Mutating a minibinder against dodecin

The target is the flavin-binding protein dodecin from Bacteroidota: MSVLKVIELMGNSTESFEKAVENVISQASKTVNNIKSVYIQDMQVTVEDNLIVQYRVTTKVTFEISMQEAF

The starting minibinder is: SEEEKEARQVRELEKLAREEGYKVLGAAALSPDAVSITVEDKDGSIISVTMHRRGNILNIKVNAAVKSLKQLRATLRFAGDMAALWIKLLAQ

Backbone model:
């Protein structure tokens, strides 16, 4: 029997949206095993002097744990 | 005029989308602070990008059905390129 757990993570990068998502997955992988999916809920950029300064993503990361593994 | 600036912004976004290899299905200024562009990639997938400017933040909504990590990365790059260009156009 398995259970799905969802956590919300915000990633950022000064380089790109793809790096921001990669940073989310990298950090999530350090804490959880068996990531099932990453849902990108929101995307934003911050602007200074008419240039993008930061790429942001808000994500929901879903991963699987078993009830046996959870105990 | 505002309408002329918006029309130029739309044309420049369409031009960049075509340079990146997409087929432009449509694009429009929704307001002085919002624009939408819809494209088709080489695999036939439809990508819609809508951007809203709110002060020093641009909110971006991407609607796409992606089938691979490669397609996801390309879609995210496209959204970033649209955002970067539009920010420059808004400054003009």
């Amino acid at each position: 029997m398995s259970v799905l757990k969802v956590i919300e993570l915000m990633g950022n990068s000064t380089e790109s949206f793809e790096k921001a998502v990669e940073n989310v997955i990298s950090q999530a992988s350090k804490t959880v095993n068996n990531i099932k999916s990453v849902y990108i809920q929101d995307m934003q950029v911050t602007v200074e002097d008419n240039l993008i300064v930061q790429y942001r993503v808000t994500t929901k990361v879903t991963f699987e744990i078993s009830m046996q593994e959870a105990f | 005029s505002e309408e002329e600036k918006e029309a130029r912004q739309v044309r420049e976004l369409e031009k960049l989308a075509r340079e990146e290899g997409y087929k432009v299905l449509g694009a429009a200024a929704l307001s002085p602070d919002a624009v939408s562009i819809t494209v088709e990639d080489k695999d036939g997938s439809i990508i819609s990008v809508t951007m809203h400017r709110r002060g020093n933040i641009l909110n971006i909504k991407v609607n796409a059905a992606v089938k691979s990590l490669k397609q996801l990365r390309a879609t995210l790059r496209f959204a970033g390129d649209m955002a970067a260009l539009w920010i420059k156009l808004l400054a003009q």

Every structure and outcome here is computed rather than measured.

1. The binder's loop residue Asn56 makes a backbone hydrogen bond with target Val47. On its second helix, Ala79 grazes target Phe17 and Met43, and Ile87 rests against target Val47, Asn50 and Ile52. How would you describe the impact of N56T/A79I/I87W on binding? Negative, by prediction, so the starting design stays. Thr56 keeps the bond, Ile79 packs more closely, and Trp87 trades target Ile52 for a hydrogen bond to Asp49's backbone. Despite a new salt bridge from Lys61 to target Asp42, the added bulk may unsettle the fit: binder Ile60 and Ala91 lose target Val45 and Asn50, respectively.

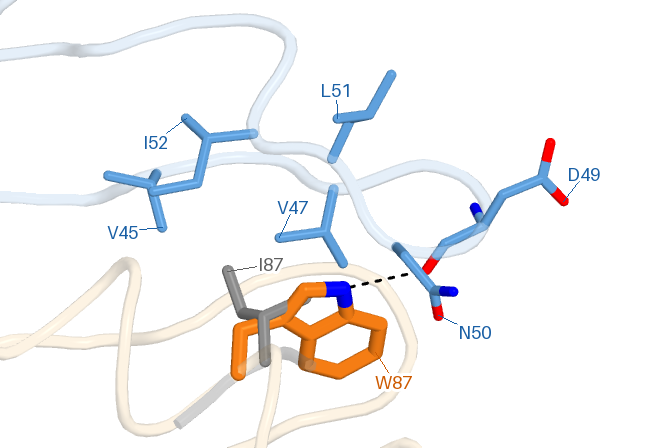
I87W near target Val47, Asp49, Asn50 and Ile52, with the old side chain gray, the new orange and the target's residues blue. Here and below, any dashes link polar atoms that lie close in one sampled model; the description keeps to bonds found in a majority of the models.

2. On the same helix, Leu76 nestles among target Phe17, Glu18, Val21, Ile40 and Met43, while Arg77 forms a salt bridge with target Glu18. Which way does L76N/R77Q move predicted binding? Downward, and the mutant is dropped. Asn76 retains only target Phe17 and Met43, and Gln77 has no lasting partner. New salt bridges from Lys61 and Arg73 to target Asp42 and Glu18 apparently cannot compensate.

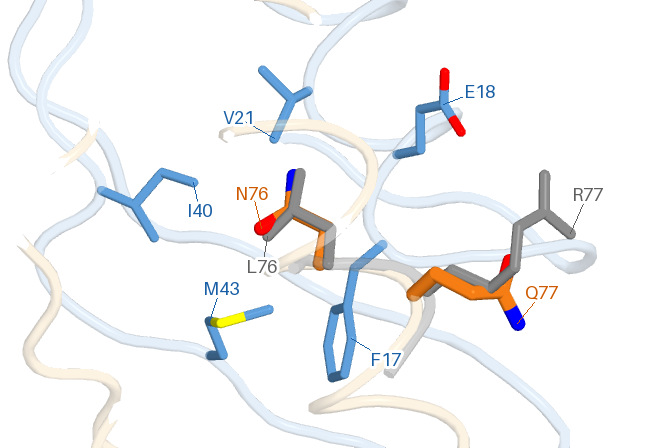
L76N/R77Q beside target Phe17, Glu18, Val21, Ile40 and Met43.

3. Lys61, on the binder's fourth strand, brushes target Gln41, while helical Met82 has no stable target contact. Does K61P/M82Q enhance binding? No, it reduces predicted binding and is discarded. Pro61 brushes target Asp42 and Gln82 stays unengaged, which explains little. Proline may distort a strand that pairs with the target.

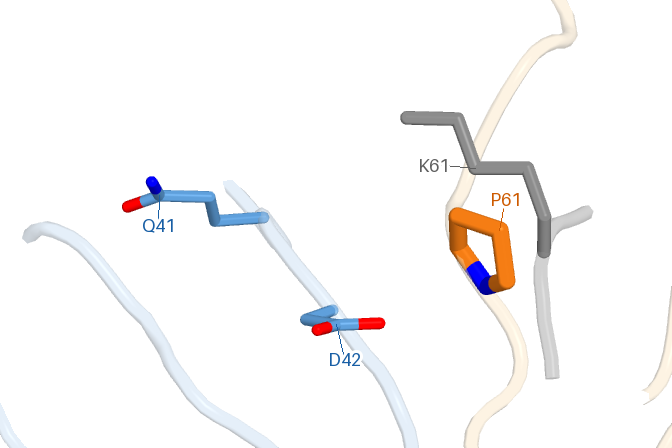
K61P near target Gln41 and Asp42.

4. K61L/L76H/I87W replaces that lysine together with the well-packed Leu76 and Ile87. Is this mutant a poorer binder than the starting design? Yes, it is predicted to be far poorer and is set aside. It cannot be placed reliably on the target. A polar histidine in a hydrophobic patch and a bulky tryptophan are both plausible causes.

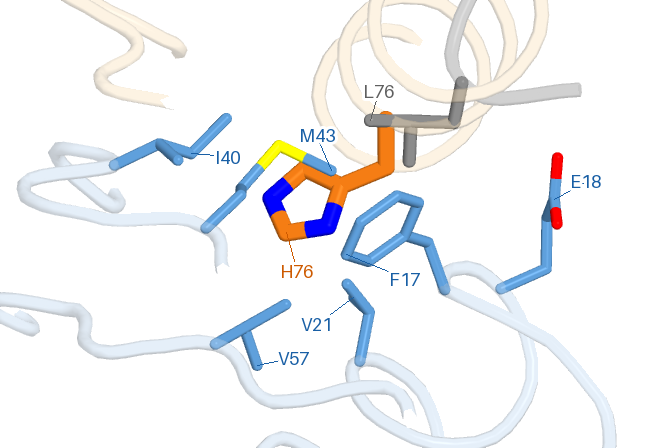
L76H among target Phe17, Val21, Ile40 and Met43.

5. The binder's strand residue Leu58 meets target Val45 through both backbone and side chain, Arg73 pairs with target Glu22, and Ile87 covers the patch around target Val47. True or false: L58Y/R73H/I87Y would cost some binding. True, the predicted loss is large, and the mutant is rejected. No dependable bound arrangement emerges; perhaps the tyrosines crowd the interface, though the histidine could also contribute.

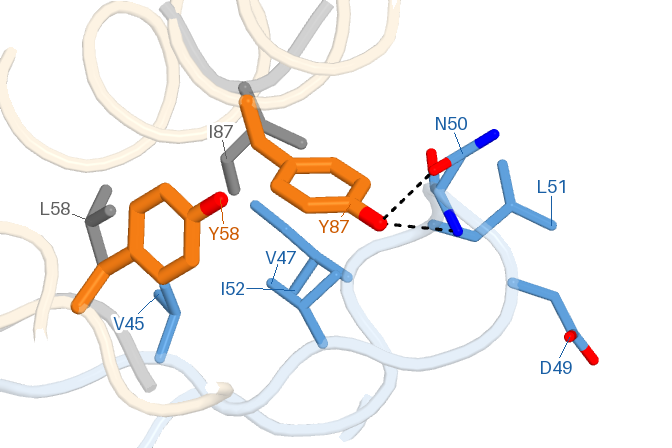
L58Y/I87Y near target Val45, Val47, Asn50 and Ile52.

6. In the binder's helices, Leu72 only just reaches target Ile40, while Glu3 and Trp86 have no regular target partners. What impact would you expect from E3R/L72F/W86Y? Positive, the prediction says, making this the best design so far. Phe72 lies against target Val21 and Ile40, and binder Arg53 now meets target Val47. Arg3 and Tyr86 remain unengaged, so the larger ring filling hydrophobic space is the likeliest reason, although it is not tested alone.

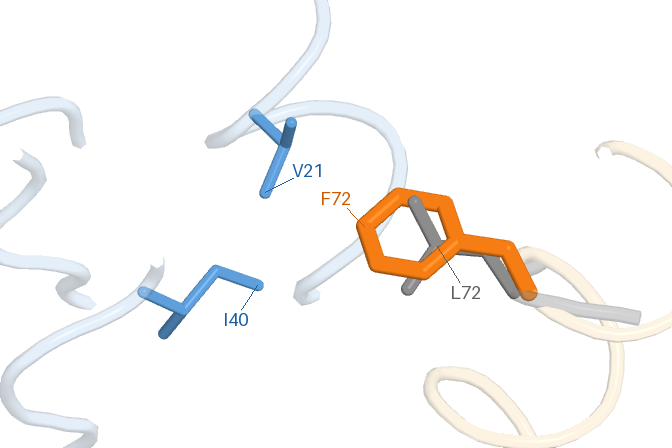
L72F beside target Val21 and Ile40.

7. Farther along the binder's second helix, Ala83 skims target Ile52 and Ala91 rests on target Asn50. In which direction does A83W/A91Y shift binding? Steeply downward in the prediction, so both alanines stay. The mutant finds no convincing position on the target, suggesting that at least one of these rings is too large.

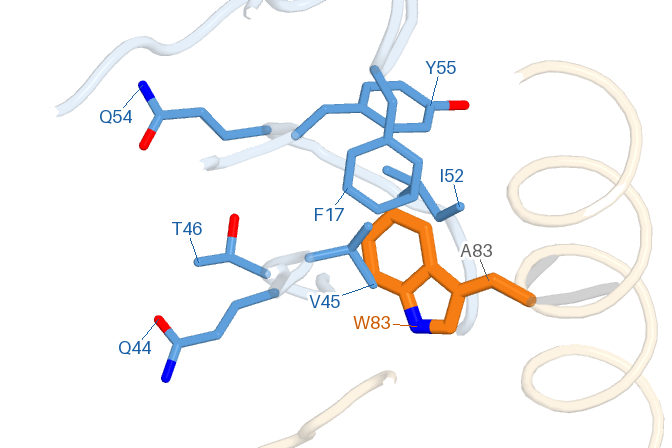
A83W laid onto the earlier design's pose, near target Phe17, Val45, Ile52 and Tyr55.

8. Neither Glu19 in the binder's first helix nor Ser45 in its third strand engages the target. Does E19R/S45V enhance binding? No, predicted binding is essentially unaltered, and the mutations are not kept. The replacements find no target partners either, which probably explains the indifference.

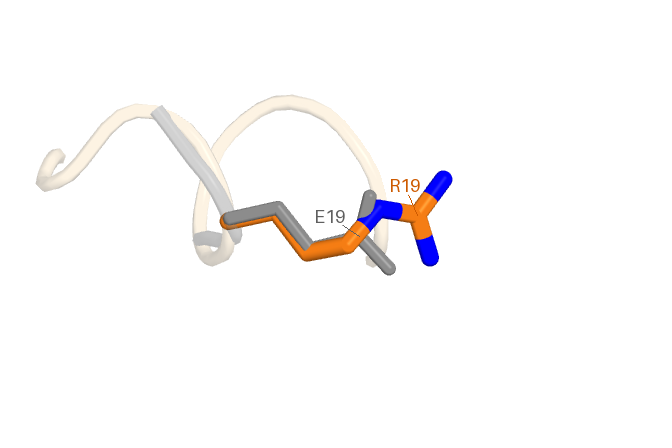
E19R, with no target residue close enough to draw.

9. Binder Asn56 bonds to the backbone of target Val47, Ala84 grazes target Ile52, and Ile87 contacts target Val47, Asn50 and Ile52. Is N56V/A84G/I87V a poorer binder than the best design so far? No, it is computed to be about equivalent, though it is not adopted. Val56 preserves the backbone bond, Gly84 still grazes, and Val87 gives up only target Ile52, suggesting that this packing is dispensable.

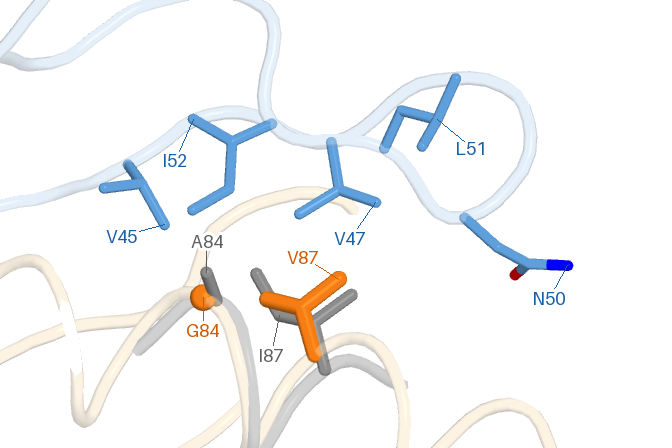
A84G/I87V near target Val47, Asn50 and Ile52.

10. Ser36, on the binder's second strand, makes no lasting contact with dodecin. True or false: S36R would cost some binding. False; predicted binding is retained, but without a gain the serine stays. Even the long arginine finds no partner, presumably being too far away.

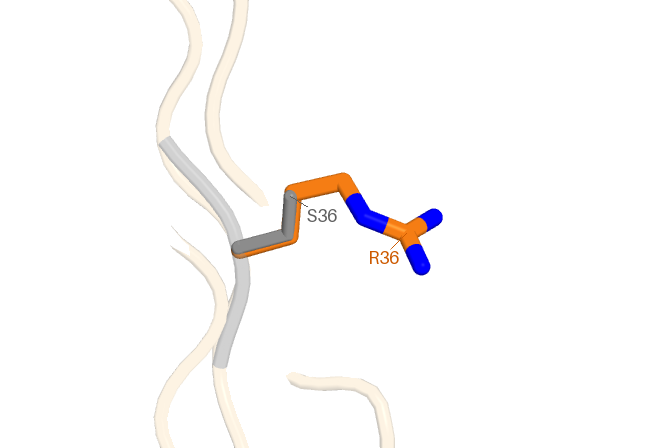
S36R, with no target residue near enough to show.

11. The binder's strand residue Ile57 leans on target Gln44. Helical Gly80 lightly touches target Phe17, Ile52 and Tyr55, and Ala84 skims that same Ile52. How would you describe the impact of I57V/G80L/A84V? Strongly negative, as modelled, so it is discarded. Both valines keep the earlier contacts and Leu80 presses against target Tyr55, but binder Arg53, Ile60 and Leu76 lose target Val47, Gln44 and Phe17, respectively. The larger helical side chains may prop the surfaces apart.

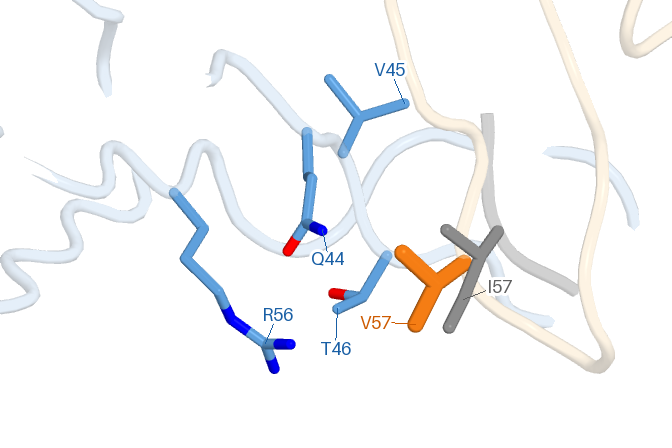
I57V near target Gln44, Val45, Thr46 and Arg56.

12. Asn63 sits on the binder's fourth strand without a steady target partner. Which way does N63V move binding? Neither way appreciably, by prediction, and the asparagine remains. Val63 is equally unengaged, so this position seems to lie beyond the working part of the strand.

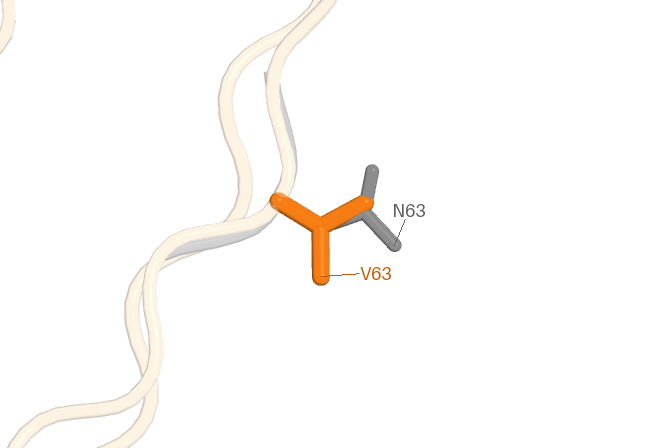
N63V, with no target residue within drawing distance.

13. In the best design so far, Arg73 only brushes target Glu18 and Glu22, while Ile87 still contacts target Val47, Asn50 and Ile52. Does R73M/I87P enhance binding? Yes, it enhances predicted binding, and both mutations are carried forward. Met73 packs against target Glu18, Pro87 keeps target Val47 and Asn50, and binder Ala83 now meets target Val45. Compact proline may let the helix settle closer while methionine replaces a marginal contact, but their contributions cannot be separated.

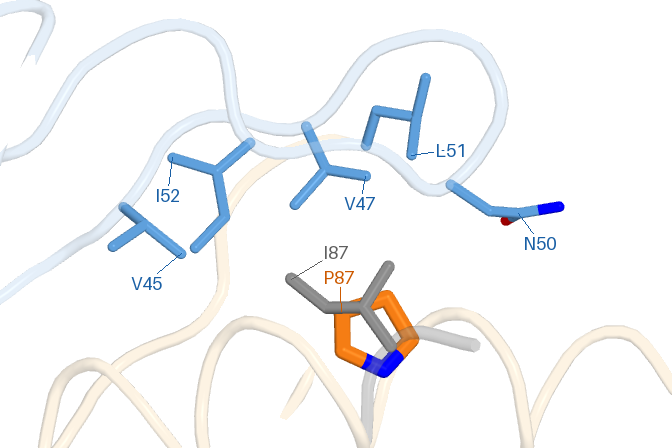
I87P near target Val45, Val47, Asn50 and Ile52.

14. Binder Leu58 holds target Val45, and Leu76 now sits among target Phe17, Glu18, Val21 and Met43. Is L58W/L76M a poorer binder than the best design so far? Yes, far poorer by prediction, so both leucines stay. Trp58 additionally reaches target Val47, but Met76 loses target Val21, and binder Arg53, Ile60 and Pro87 lose target Val47, Gln44 and Asn50, respectively. Shape appears to matter here as well as hydrophobicity.

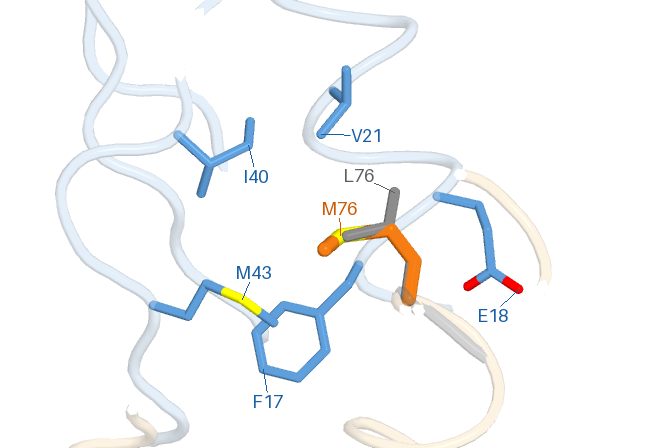
L76M among target Phe17, Glu18, Val21 and Met43.

15. Binder Ala83 now rests against target Val45. True or false: A83V would cost some binding. True, the expected loss is severe, and alanine is retained. This mutation alone leaves no trustworthy bound arrangement. Branched valine probably needs more room than the site offers, and it also suits a helix less well.

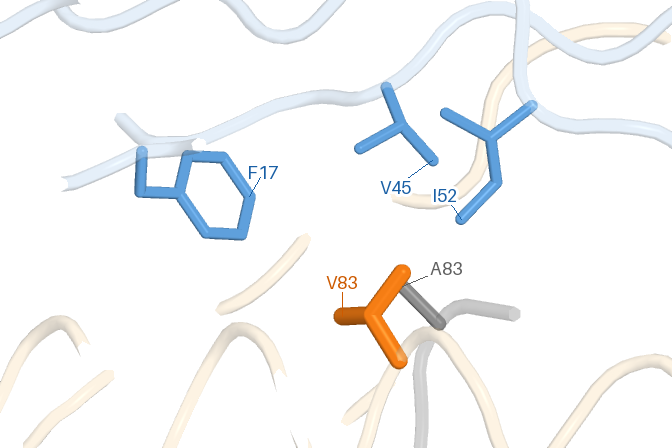
A83V beside target Phe17, Val45 and Ile52.

16. Binder Gly80 skims target Phe17, Ile52 and Tyr55, while Pro87 lies against target Val47 and Asn50. What is the impact of G80H/P87E? Sharply negative in the prediction, and the mutant is dropped. Its placement is uncertain. Histidine may crowd the helix face, or glutamate may bring charge onto a partly hydrophobic patch.

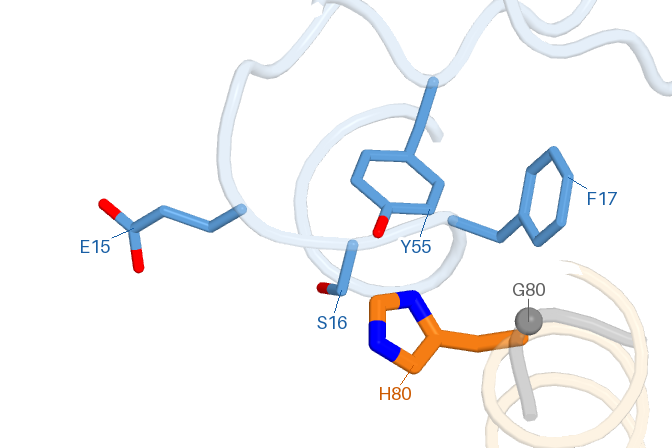
G80H near target Glu15, Ser16, Phe17 and Tyr55.

17. Binder Asn56 still makes its backbone hydrogen bond with target Val47. In which direction does N56H take binding? Far downward, as computed, so asparagine stays. No reliable complex emerges to explain why. Since valine is tolerated here in mutant 9, the loop may have trouble accommodating histidine's ring.

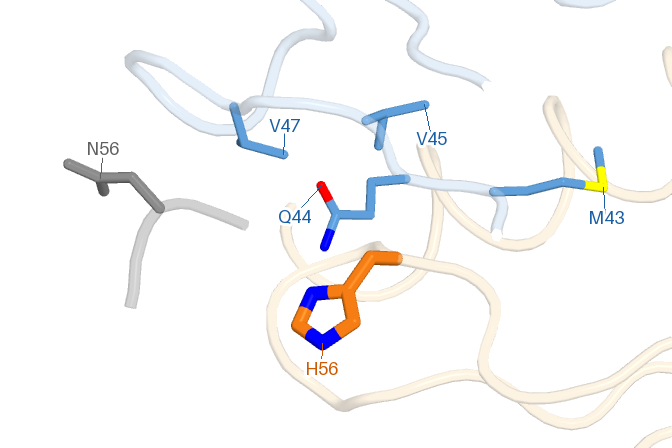
N56H laid onto the earlier design's pose, near target Gln44, Val45 and Val47.

18. The binder's Ala79 now packs against target Phe17. Does A79G enhance binding? No, modelled binding is about the same, and the mutation is not taken up. Gly79 only grazes that residue, suggesting that the alanine's methyl group contributes little.

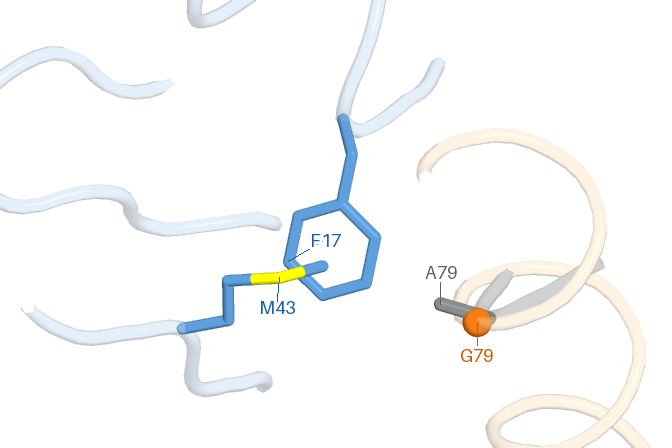
A79G beside target Phe17 and Met43.

19. Val66 lies in a binder loop with no sustained target contact. Is V66P a poorer binder than the best design so far? No, it is predicted to be a better one, and it is kept. Pro66 does not engage the target either, so contacts do not explain the gain. Proline may stiffen the loop between the binding strand and helix.

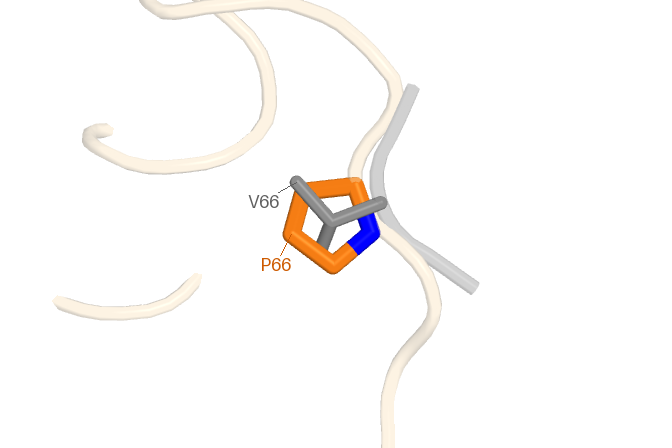
V66P, with no target residue close enough to appear.

The best design overall carries E3R/V66P/L72F/R73M/W86Y/I87P and is predicted to bind far better than the start, with a confidently modelled interface: SEREKEARQVRELEKLAREEGYKVLGAAALSPDAVSITVEDKDGSIISVTMHRRGNILNIKVNAAPKSLKQFMATLRFAGDMAALYPKLLAQ

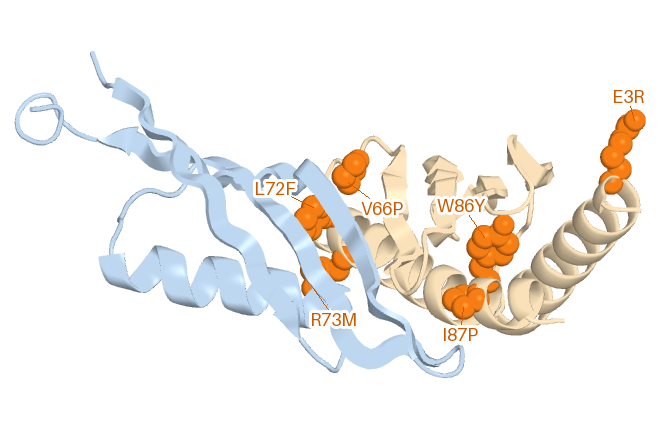
The whole final complex, with the target pale blue, the binder pale orange and the side chains that differ from the start as orange spheres.

So what does dodecin want from a binder? The predictions favor a loop and strand whose backbone, at Asn56, Leu58 and Ile60, pairs with target Val47, Val45 and Met43. Aliphatic side chains at binder positions 57, 58, 60 and 62 pack along this seam, and Asn59 hydrogen-bonds to target Gln44. Alongside, they favor a helix with hydrophobic Phe72 and Leu76 over the target's Phe17, Val21, Ile40 and Met43 patch, with Met73 and positively charged Arg77 meeting target Glu18.

Farther along that helix, the predictions favor small residues: alanine or glycine at 79, glycine at 80, alanine at 83 and a compact side chain such as proline at 87. They also favor proline at loop position 66. They argue against enlarging Ala83 or putting histidine at 56 and, less certainly because those mutations come in combinations, against replacing Leu76, placing proline in the pairing strand, or adding bulk at 58, 80 or 87.